# Reshaping a Minibinder Against a YjbQ Family Protein

The target is a YjbQ family protein from Thermoprotei.

Target sequence: MIAELTVISRGRGVYDLTSKVERLIRSVEAERGVVLLYSLDPLCRLITIEYDADLVNDLLMLIKGLKAKNPYVVASIFQPSLLLPFKEGLLLGAFQQVCLLDLNERGGERRVIAEVLA

Starting binder sequence: GEEEEEELAELLREIPEKLKKNKKLKAKLREFVIENPDEDTEELYNYIMAGDIAEPNIKELAKKFPKTLKALKKVLAQ

Nothing here has been measured in a laboratory: the structures are computed models, and each effect is called from how well a structure prediction model rates the modelled interface.

## Round 1: Met49Ser

The edit replaces Met49, in the binder's helix 3, with serine. It ranks far worse than the starting design, which remains the incumbent. In the starting model, Met49 rests against the target's Tyr51, while its backbone hydrogen-bonds with the backbone of the target's Ala53. With Ser49, the model no longer settles on a confident placement, so no new contacts can be read. A likely reason is size and polarity: serine is too small and too polar to replace methionine's greasy surface against an aromatic ring.

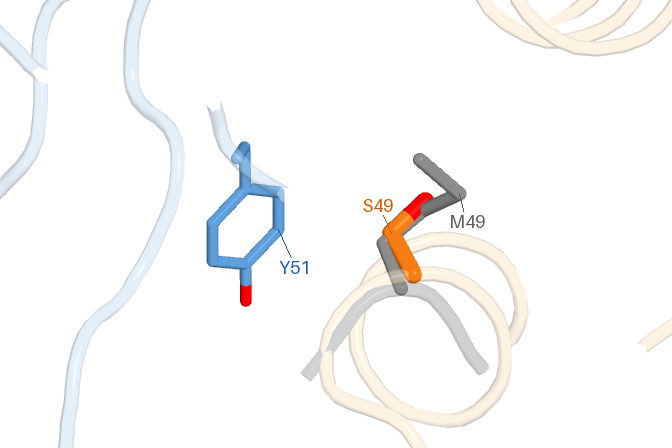
Close-up of Met49Ser, with the old side chain in gray, the new one in orange and the target's Tyr51 in blue. Dashes in these pictures mark polar contacts in a single prediction; only those that persist from model to model count as bonds in the text.

## Round 2: Asn46Leu

Asn46, also in helix 3, becomes leucine. Predicted binding is essentially unchanged, and the incumbent stays. Asn46 begins with a rich set of contacts: its side chain hydrogen-bonds to Tyr51 and to the backbone of Asp16 on the target, its backbone hydrogen-bonds to the target's Arg10 and Tyr51, and it packs against Tyr15 and Tyr51. Leu46 gives up the hydrogen bonds but packs on Tyr15, Asp16 and Tyr51. Nearby, the binder's Ala50 loses its packing on Tyr51, and Asp52 its packing on Arg10. Leucine's nonpolar bulk beside two tyrosines may roughly offset the lost polar contacts.

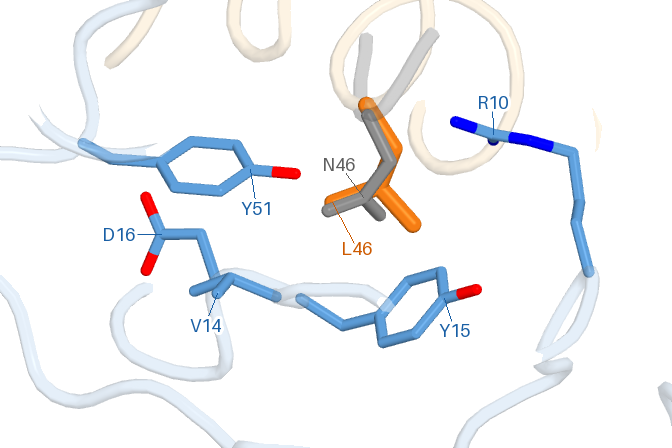
Close-up of Asn46Leu with the target's Arg10, Val14, Tyr15, Asp16 and Tyr51.

## Round 3: Ile34Leu

Here Ile34, in the binder's helix 2, changes to leucine. The variant ranks better and becomes the incumbent. Ile34 only grazes the target's Ser19, Arg23 and Arg26, whereas Leu34 packs firmly on Ser19 and Arg26. Its neighbors shift too: the backbone of Val33 now hydrogen-bonds to the target's Arg23, and Glu35 forms a salt bridge with Arg26, although Glu42 loses a hydrogen bond to Ser19. The two side chains are equally greasy and equal in atom count, so the benefit probably comes from leucine's different branching, which lets it meet this surface more fully.

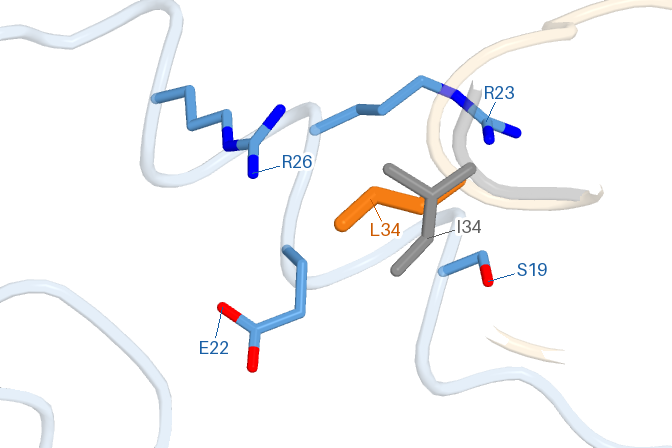
Close-up of Ile34Leu with the target's Ser19, Glu22, Arg23 and Arg26.

## Round 4: Lys23Arg/Glu42Asp

Two edits arrive together, Lys23Arg in helix 2 and Glu42Asp in helix 3. The pair is predicted to strengthen binding, and it becomes the incumbent. Lys23 has no steady partner on the target, but the binder's new Arg23 forms a salt bridge with Glu50 and packs on Phe95. Glu42 packs on the target's Lys20 and pairs with its Arg23; Asp42 forms salt bridges with both. Glu39 also regains a salt bridge to Lys20, while Lys26 loses its own to Glu50. Opposite charges meet at both edited positions, which plausibly helps, but the round cannot say which edit matters more.

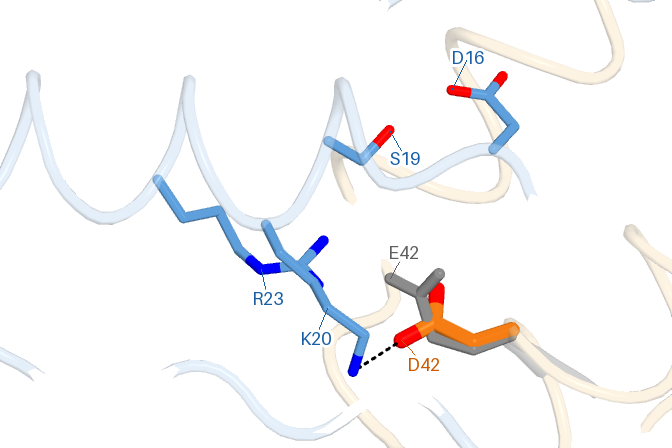
Close-up of Glu42Asp with the target's Asp16, Ser19, Lys20 and Arg23.

## Round 5: Gly51Glu

Gly51 sits in the loop that follows helix 3, and the edit turns it into glutamate. The result ranks far worse, leaving the incumbent in place. Glycine, with no side chain to speak of, makes only light contact with the target's Ala53. Once glutamate is there, the predicted complex loses its confident arrangement. The inference is that a long, charged side chain is poorly suited to a spot beside a small, nonpolar alanine.

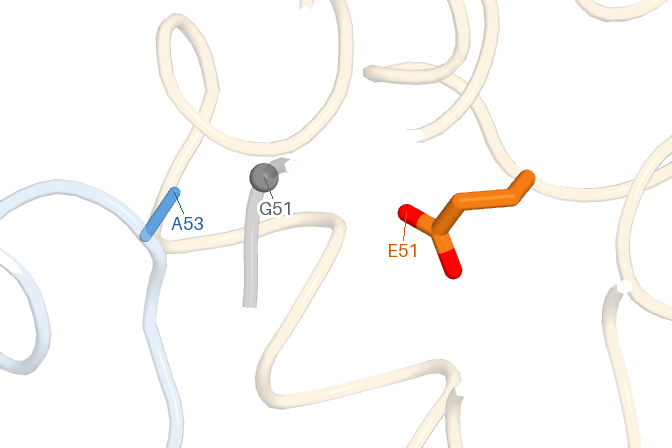
Close-up of Gly51Glu near the target's Ala53, with the variant laid onto the earlier design's pose.

## Round 6: Arg23His/Met49Phe

This round joins Arg23His, in helix 2, to Met49Phe, in helix 3. Together they are predicted to be strongly deleterious, and the incumbent is kept. Before the change, the binder's Arg23 has its salt bridge with Glu50 and its packing on Phe95, while Met49 packs on Tyr51 and shares a backbone hydrogen bond with Ala53. Afterward, neither His23 nor Phe49 can be placed with confidence. Histidine is shorter than arginine and carries a positive charge less reliably, which may weaken the pairing with Glu50, but the damage cannot be divided between the two edits.

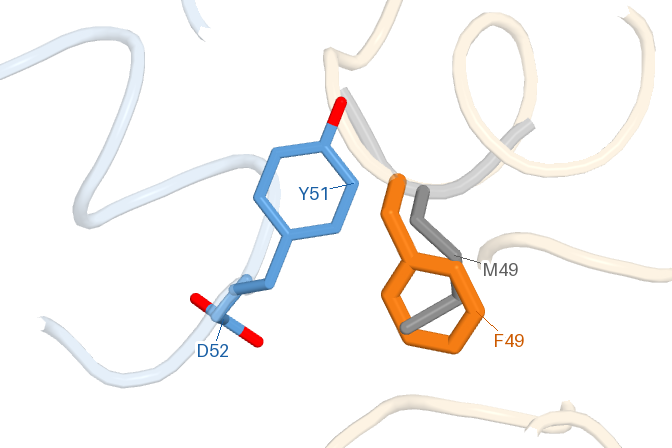
Close-up of Met49Phe with the target's Tyr51 and Asp52.

## Round 7: Glu39Ser/Tyr45Phe

Both edits fall in helix 3: Glu39 becomes serine and Tyr45 becomes phenylalanine. The double variant ranks far worse, so the incumbent holds. Glu39 packs on the target's Ile8 and forms a salt bridge with Lys20. Tyr45 hydrogen-bonds to Asp16 and packs on both Asp16 and Tyr51. In the variant, neither new residue has a trustworthy position. Serine removes a negative charge and phenylalanine removes a hydroxyl, so each edit could plausibly cost a polar contact; which loss weighs more remains open.

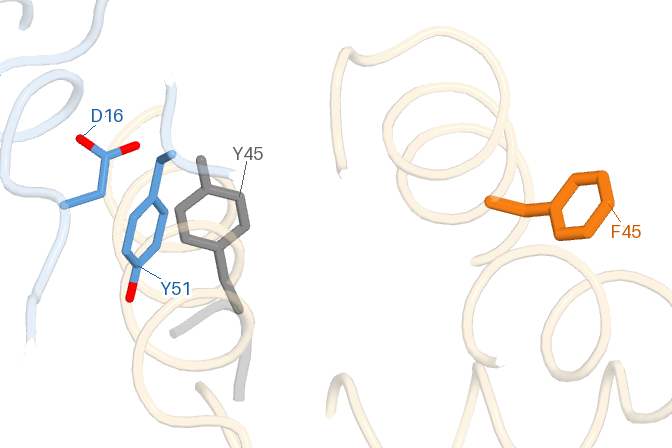
Close-up of Tyr45Phe with the target's Asp16 and Tyr51, the variant laid onto the earlier design's pose.

## Round 8: Asn46Gln

Position 46 in helix 3 changes again, this time from asparagine to glutamine. Predicted binding is improved, and the variant is the new incumbent. Gln46 keeps the side-chain hydrogen bonds to Tyr51 and to the backbone of Asp16. It still packs on Tyr15 and Tyr51, and now on Asp16 as well. The backbone hydrogen bonds to Arg10 and Tyr51 disappear, as does the salt bridge between the binder's Asp42 and the target's Lys20. Glutamine has the same amide group on a longer side chain, which probably lets it combine polar contact with broader packing.

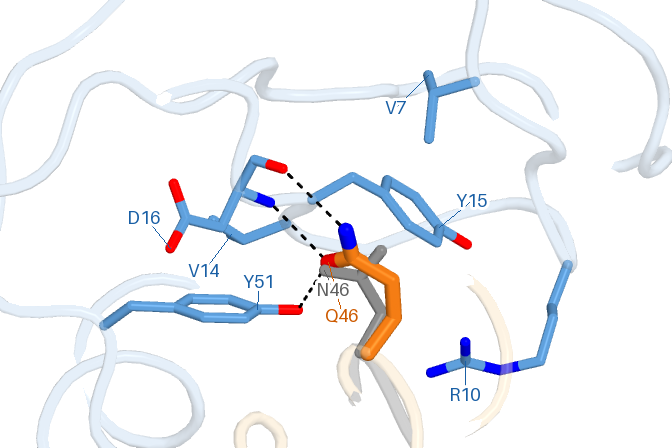
Close-up of Asn46Gln with the target's Val7, Arg10, Val14, Tyr15, Asp16 and Tyr51.

## Round 9: Glu5Asp/Glu35Asp

Glu5, in helix 1, and Glu35, in helix 2, are each shortened to aspartate. The pair is predicted to be neutral, and the incumbent stays. In the current model neither glutamate holds a steady contact with the target, and neither aspartate finds one. Both edits preserve the negative charge, so a flat result is unsurprising.

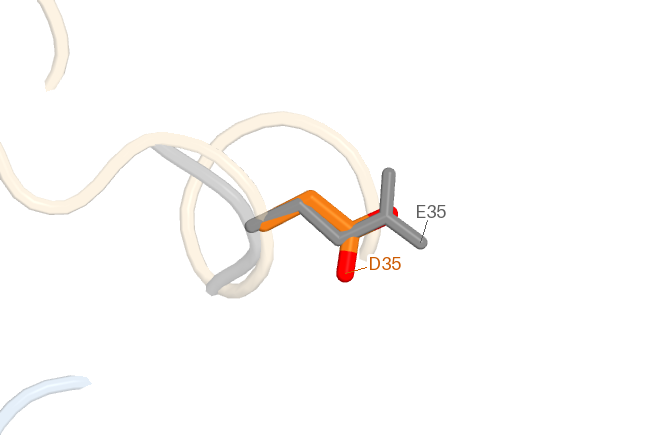
Close-up of Glu35Asp, where no target residue is close enough to be drawn.

## Round 10: Ile48Leu/Pro56Glu

Ile48Leu, in helix 3, is combined with Pro56Glu, in helix 4. The design ranks about level with the incumbent, which is retained. Neither position touches the target steadily before or after the change. Some contacts do move elsewhere: Asp42 gains packing on Lys20, Gln46 loses its packing on Tyr51, and Met49 loses its backbone hydrogen bond with Ala53. These shifts do not add up to a clear effect, and the contacts alone do not explain why the losses go unpunished.

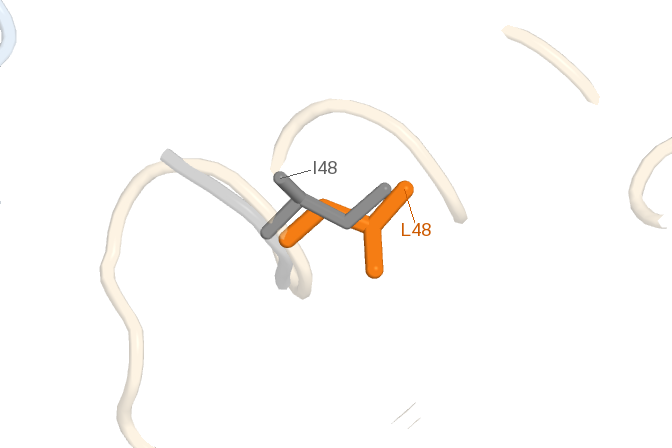
Close-up of Ile48Leu, where no target residue is close enough to be drawn.

## Round 11: Glu4Val/Lys26Arg

The edits are Glu4Val in helix 1 and Lys26Arg in helix 2. Predicted binding is reduced, and the incumbent remains. Position 4 has no steady contact with the target in either version. Lys26 forms salt bridges with Glu50 and Asp52, and Arg26 on the binder forms the same two. Elsewhere, the binder's Arg23 gains packing on Glu50 and Asp42 regains its salt bridge to Lys20, while Gln46 loses packing on Tyr51. This mixed picture does not account for the poorer rank, and the two edits cannot be separated.

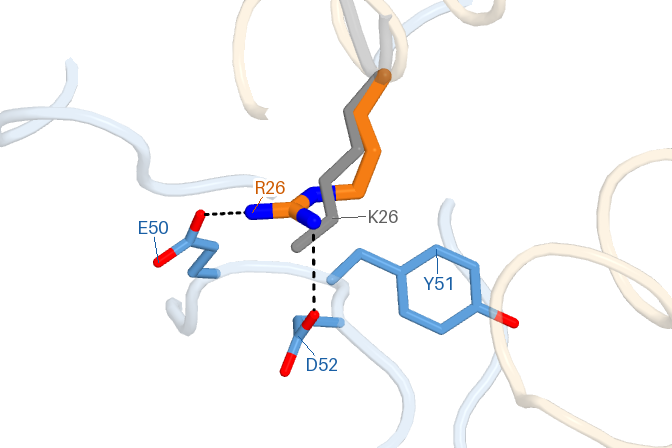
Close-up of Lys26Arg with the target's Glu50, Tyr51 and Asp52.

## Round 12: Lys26Asp

Lys26 in helix 2 is now changed alone, to aspartate. The variant ranks far worse, and the incumbent is unchanged. The lysine's salt bridges with the target's Glu50 and Asp52 are gone, and Asp26 instead places a negative charge near Glu50. Charge offers a simple explanation: an attraction is probably replaced by a repulsion.

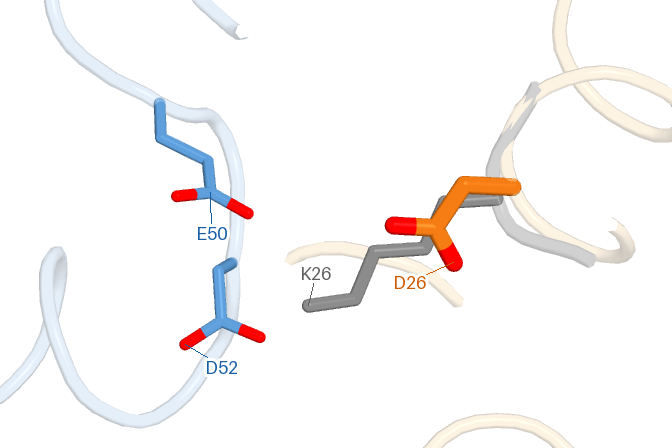
Close-up of Lys26Asp with the target's Glu50 and Asp52.

## Round 13: Lys26Arg/Leu69Ala

Lys26Arg, in helix 2, appears with a different partner, Leu69Ala in helix 5. The combination is predicted to weaken binding, so the incumbent stands. Arg26 again reproduces the lysine's salt bridges with Glu50 and Asp52, and position 69 has no steady contact with the target before or after. The interface contacts therefore offer no explanation. Alanine is much smaller than leucine and might loosen the binder's own packing, but that is only a possibility, and the arginine may share the blame.

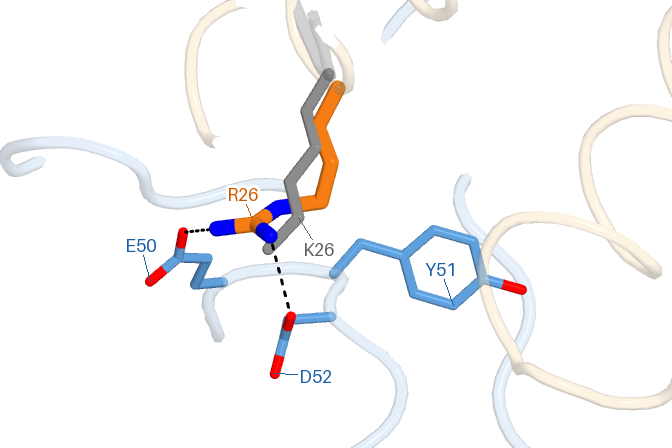
Close-up of Lys26Arg with the target's Glu50, Tyr51 and Asp52.

## Round 14: Glu43Gln/Ala54Thr

Glu43, in helix 3, becomes glutamine, and Ala54, in a loop, becomes threonine. The pair ranks better and is carried forward as the incumbent. Glu43 makes only slight contact with the target's Ile8 and Arg10, whereas Gln43 packs on Ile8. The binder's Glu39 packs on Ile8 as well. Position 54 has no steady contact in either version. Removing a charge next to a nonpolar isoleucine may help, though the threonine's share is unknown.

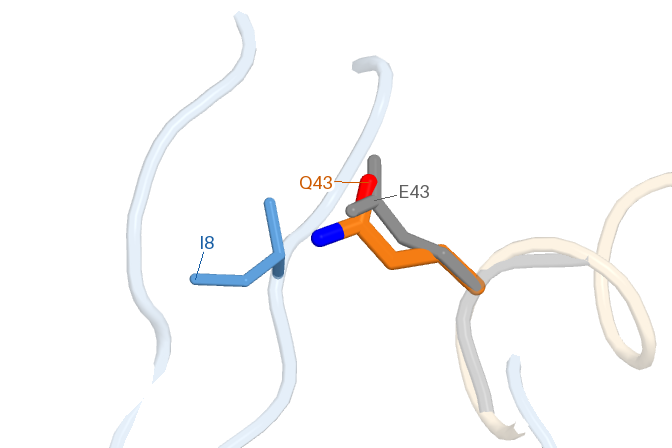
Close-up of Glu43Gln with the target's Ile8.

## Round 15: Gln43Ser/Tyr45Ile

Two helix 3 residues change, Gln43 to serine and Tyr45 to isoleucine. Together they rank far worse, and the incumbent is kept. Ser43 loses the packing on Ile8 and merely skims Arg10. Ile45 has no steady contact at all, where Tyr45 had hydrogen-bonded to Asp16 and packed on Asp16 and Tyr51. Lys26 gains a salt bridge with Glu50, but Leu34 loses a backbone hydrogen bond to the target's Arg23, and Glu39 loses its packing on Ile8. Isoleucine has neither an aromatic ring nor a hydroxyl, a likely handicap here, although serine's contribution cannot be ruled out.

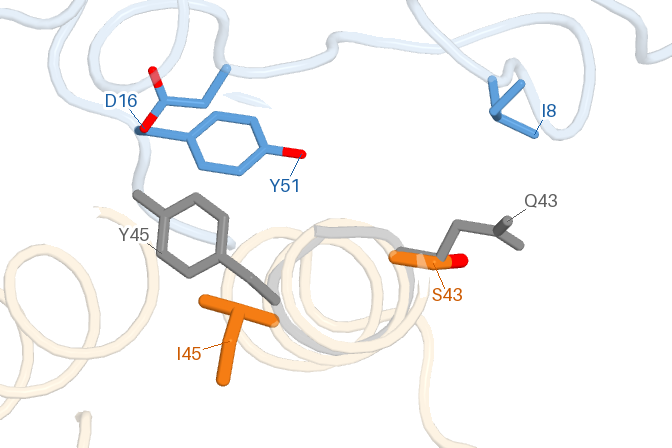
Close-up of Gln43Ser and Tyr45Ile with the target's Ile8, Asp16 and Tyr51.

## Round 16: Leu25Met/Leu72Ile

This round pairs Leu25Met in helix 2 with Leu72Ile in helix 5. The variant is predicted to be beneficial and takes over as the incumbent. Neither position has a steady contact with the target before or after, and no contact elsewhere changes notably. The interface does not reveal the cause. All four side chains are nonpolar, so a subtle adjustment within the binder itself is conceivable, but unproven.

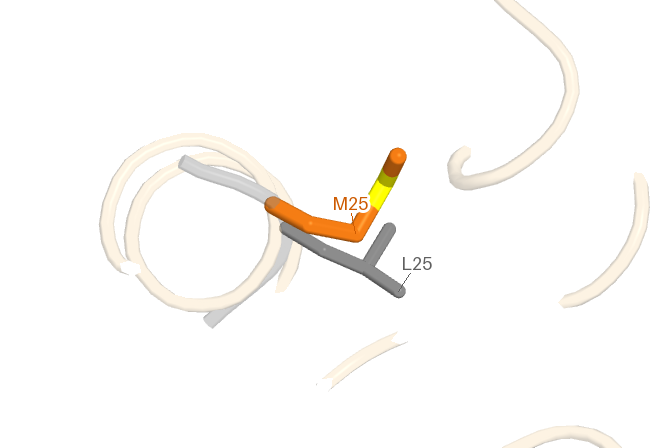
Close-up of Leu25Met, where no target residue is close enough to be drawn.

## Round 17: Glu39Ser/Met49Phe

Glu39Ser and Met49Phe, both in helix 3, are tried together. They rank far worse than the incumbent, which stays. Ser39 scarcely reaches Ile8, where Glu39 had packed. Phe49, by contrast, retains methionine's packing on Tyr51 and its backbone hydrogen bond with Ala53. The binder's Asp52 also loses its packing on Arg10. The visible losses lie outside position 49, yet that does not clear phenylalanine of blame, because the edits were never separated here.

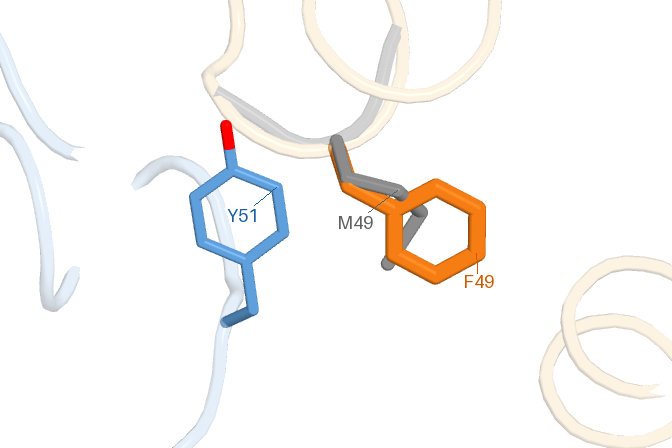
Close-up of Met49Phe with the target's Tyr51.

## Round 18: Glu39Leu

Glu39 in helix 3 is replaced by leucine, with no other change. The edit is predicted to be strongly deleterious, and the incumbent is retained. Glu39's packing on Ile8 vanishes, and Leu39 finds no steady contact in its place. The whole binder shifts on the target, and two other contacts go: the salt bridge from Glu35 to Arg26 and the packing of Asp52 on Arg10. Losing a negative charge close to the target's basic Lys20 may be part of the reason.

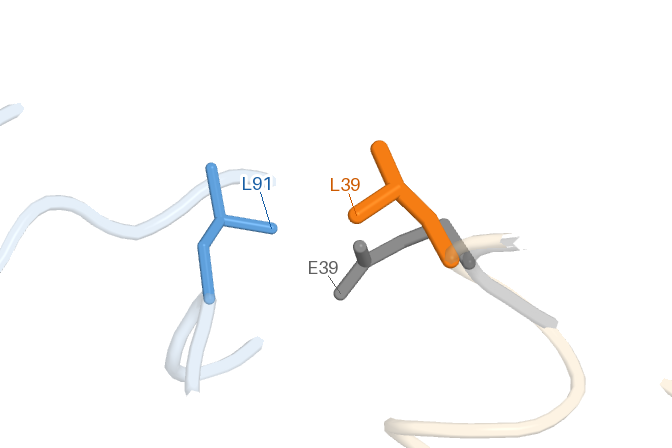
Close-up of Glu39Leu with the target's Leu91, the old binder laid onto the new pose.

## The Final Design

The best design overall is the incumbent from round 16. It carries Leu25Met, Lys23Arg, Ile34Leu, Glu42Asp, Glu43Gln, Asn46Gln, Ala54Thr and Leu72Ile, and it ranks far better than the starting design.

Final binder sequence: GEEEEEELAELLREIPEKLKKNRKMKAKLREFVLENPDEDTDQLYQYIMAGDITEPNIKELAKKFPKTLKAIKKVLAQ

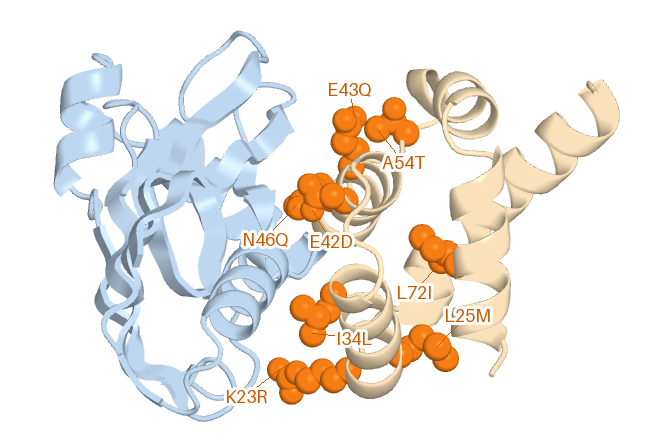
The whole final complex, with the target in pale blue, the binder in pale orange and the side chains that differ from the start shown as orange spheres.

## What This Target Wants from a Binder

The predictions favor a binder whose helices 2 and 3 carry the interface, with charge and shape matched patch by patch.

Against the target's acidic Glu50 and Asp52, they favor a positive charge at position 26. Aspartate there ranks far worse; arginine ranks worse in two pairs despite keeping the salt bridges, so lysine is the safer choice. Arginine at position 23 belongs to a favorable pair, and histidine to a very unfavorable one.

Against the target's basic Lys20, Arg23 and Arg26, acidic residues suit positions 39 and 42. Glu39 looks especially important: leucine alone ranks far worse, as do both pairs containing serine. Aspartate at 42 is supported only as part of a pair. Leucine at 34, tested alone, adds useful packing on Ser19 and Arg26.

Around the target's Tyr15, Asp16 and Tyr51, the predictions favor side chains that combine packing with hydrogen bonding. Glutamine at 46 outranks asparagine, while leucine merely matches it. Tyrosine at 45 appears valuable, although both replacements were tested alongside other edits. At 49, methionine is preferred: serine alone ranks far worse, and phenylalanine fares badly in two pairs.

Near Ile8, an uncharged glutamine at 43 looks promising, though only in company with another edit. Near Ala53, glycine at 51 is best left alone, since glutamate there ranks far worse.

Finally, contacts do not tell the whole story. Some edits away from the interface leave the ranking flat, while another such pair improves it for reasons the models do not show.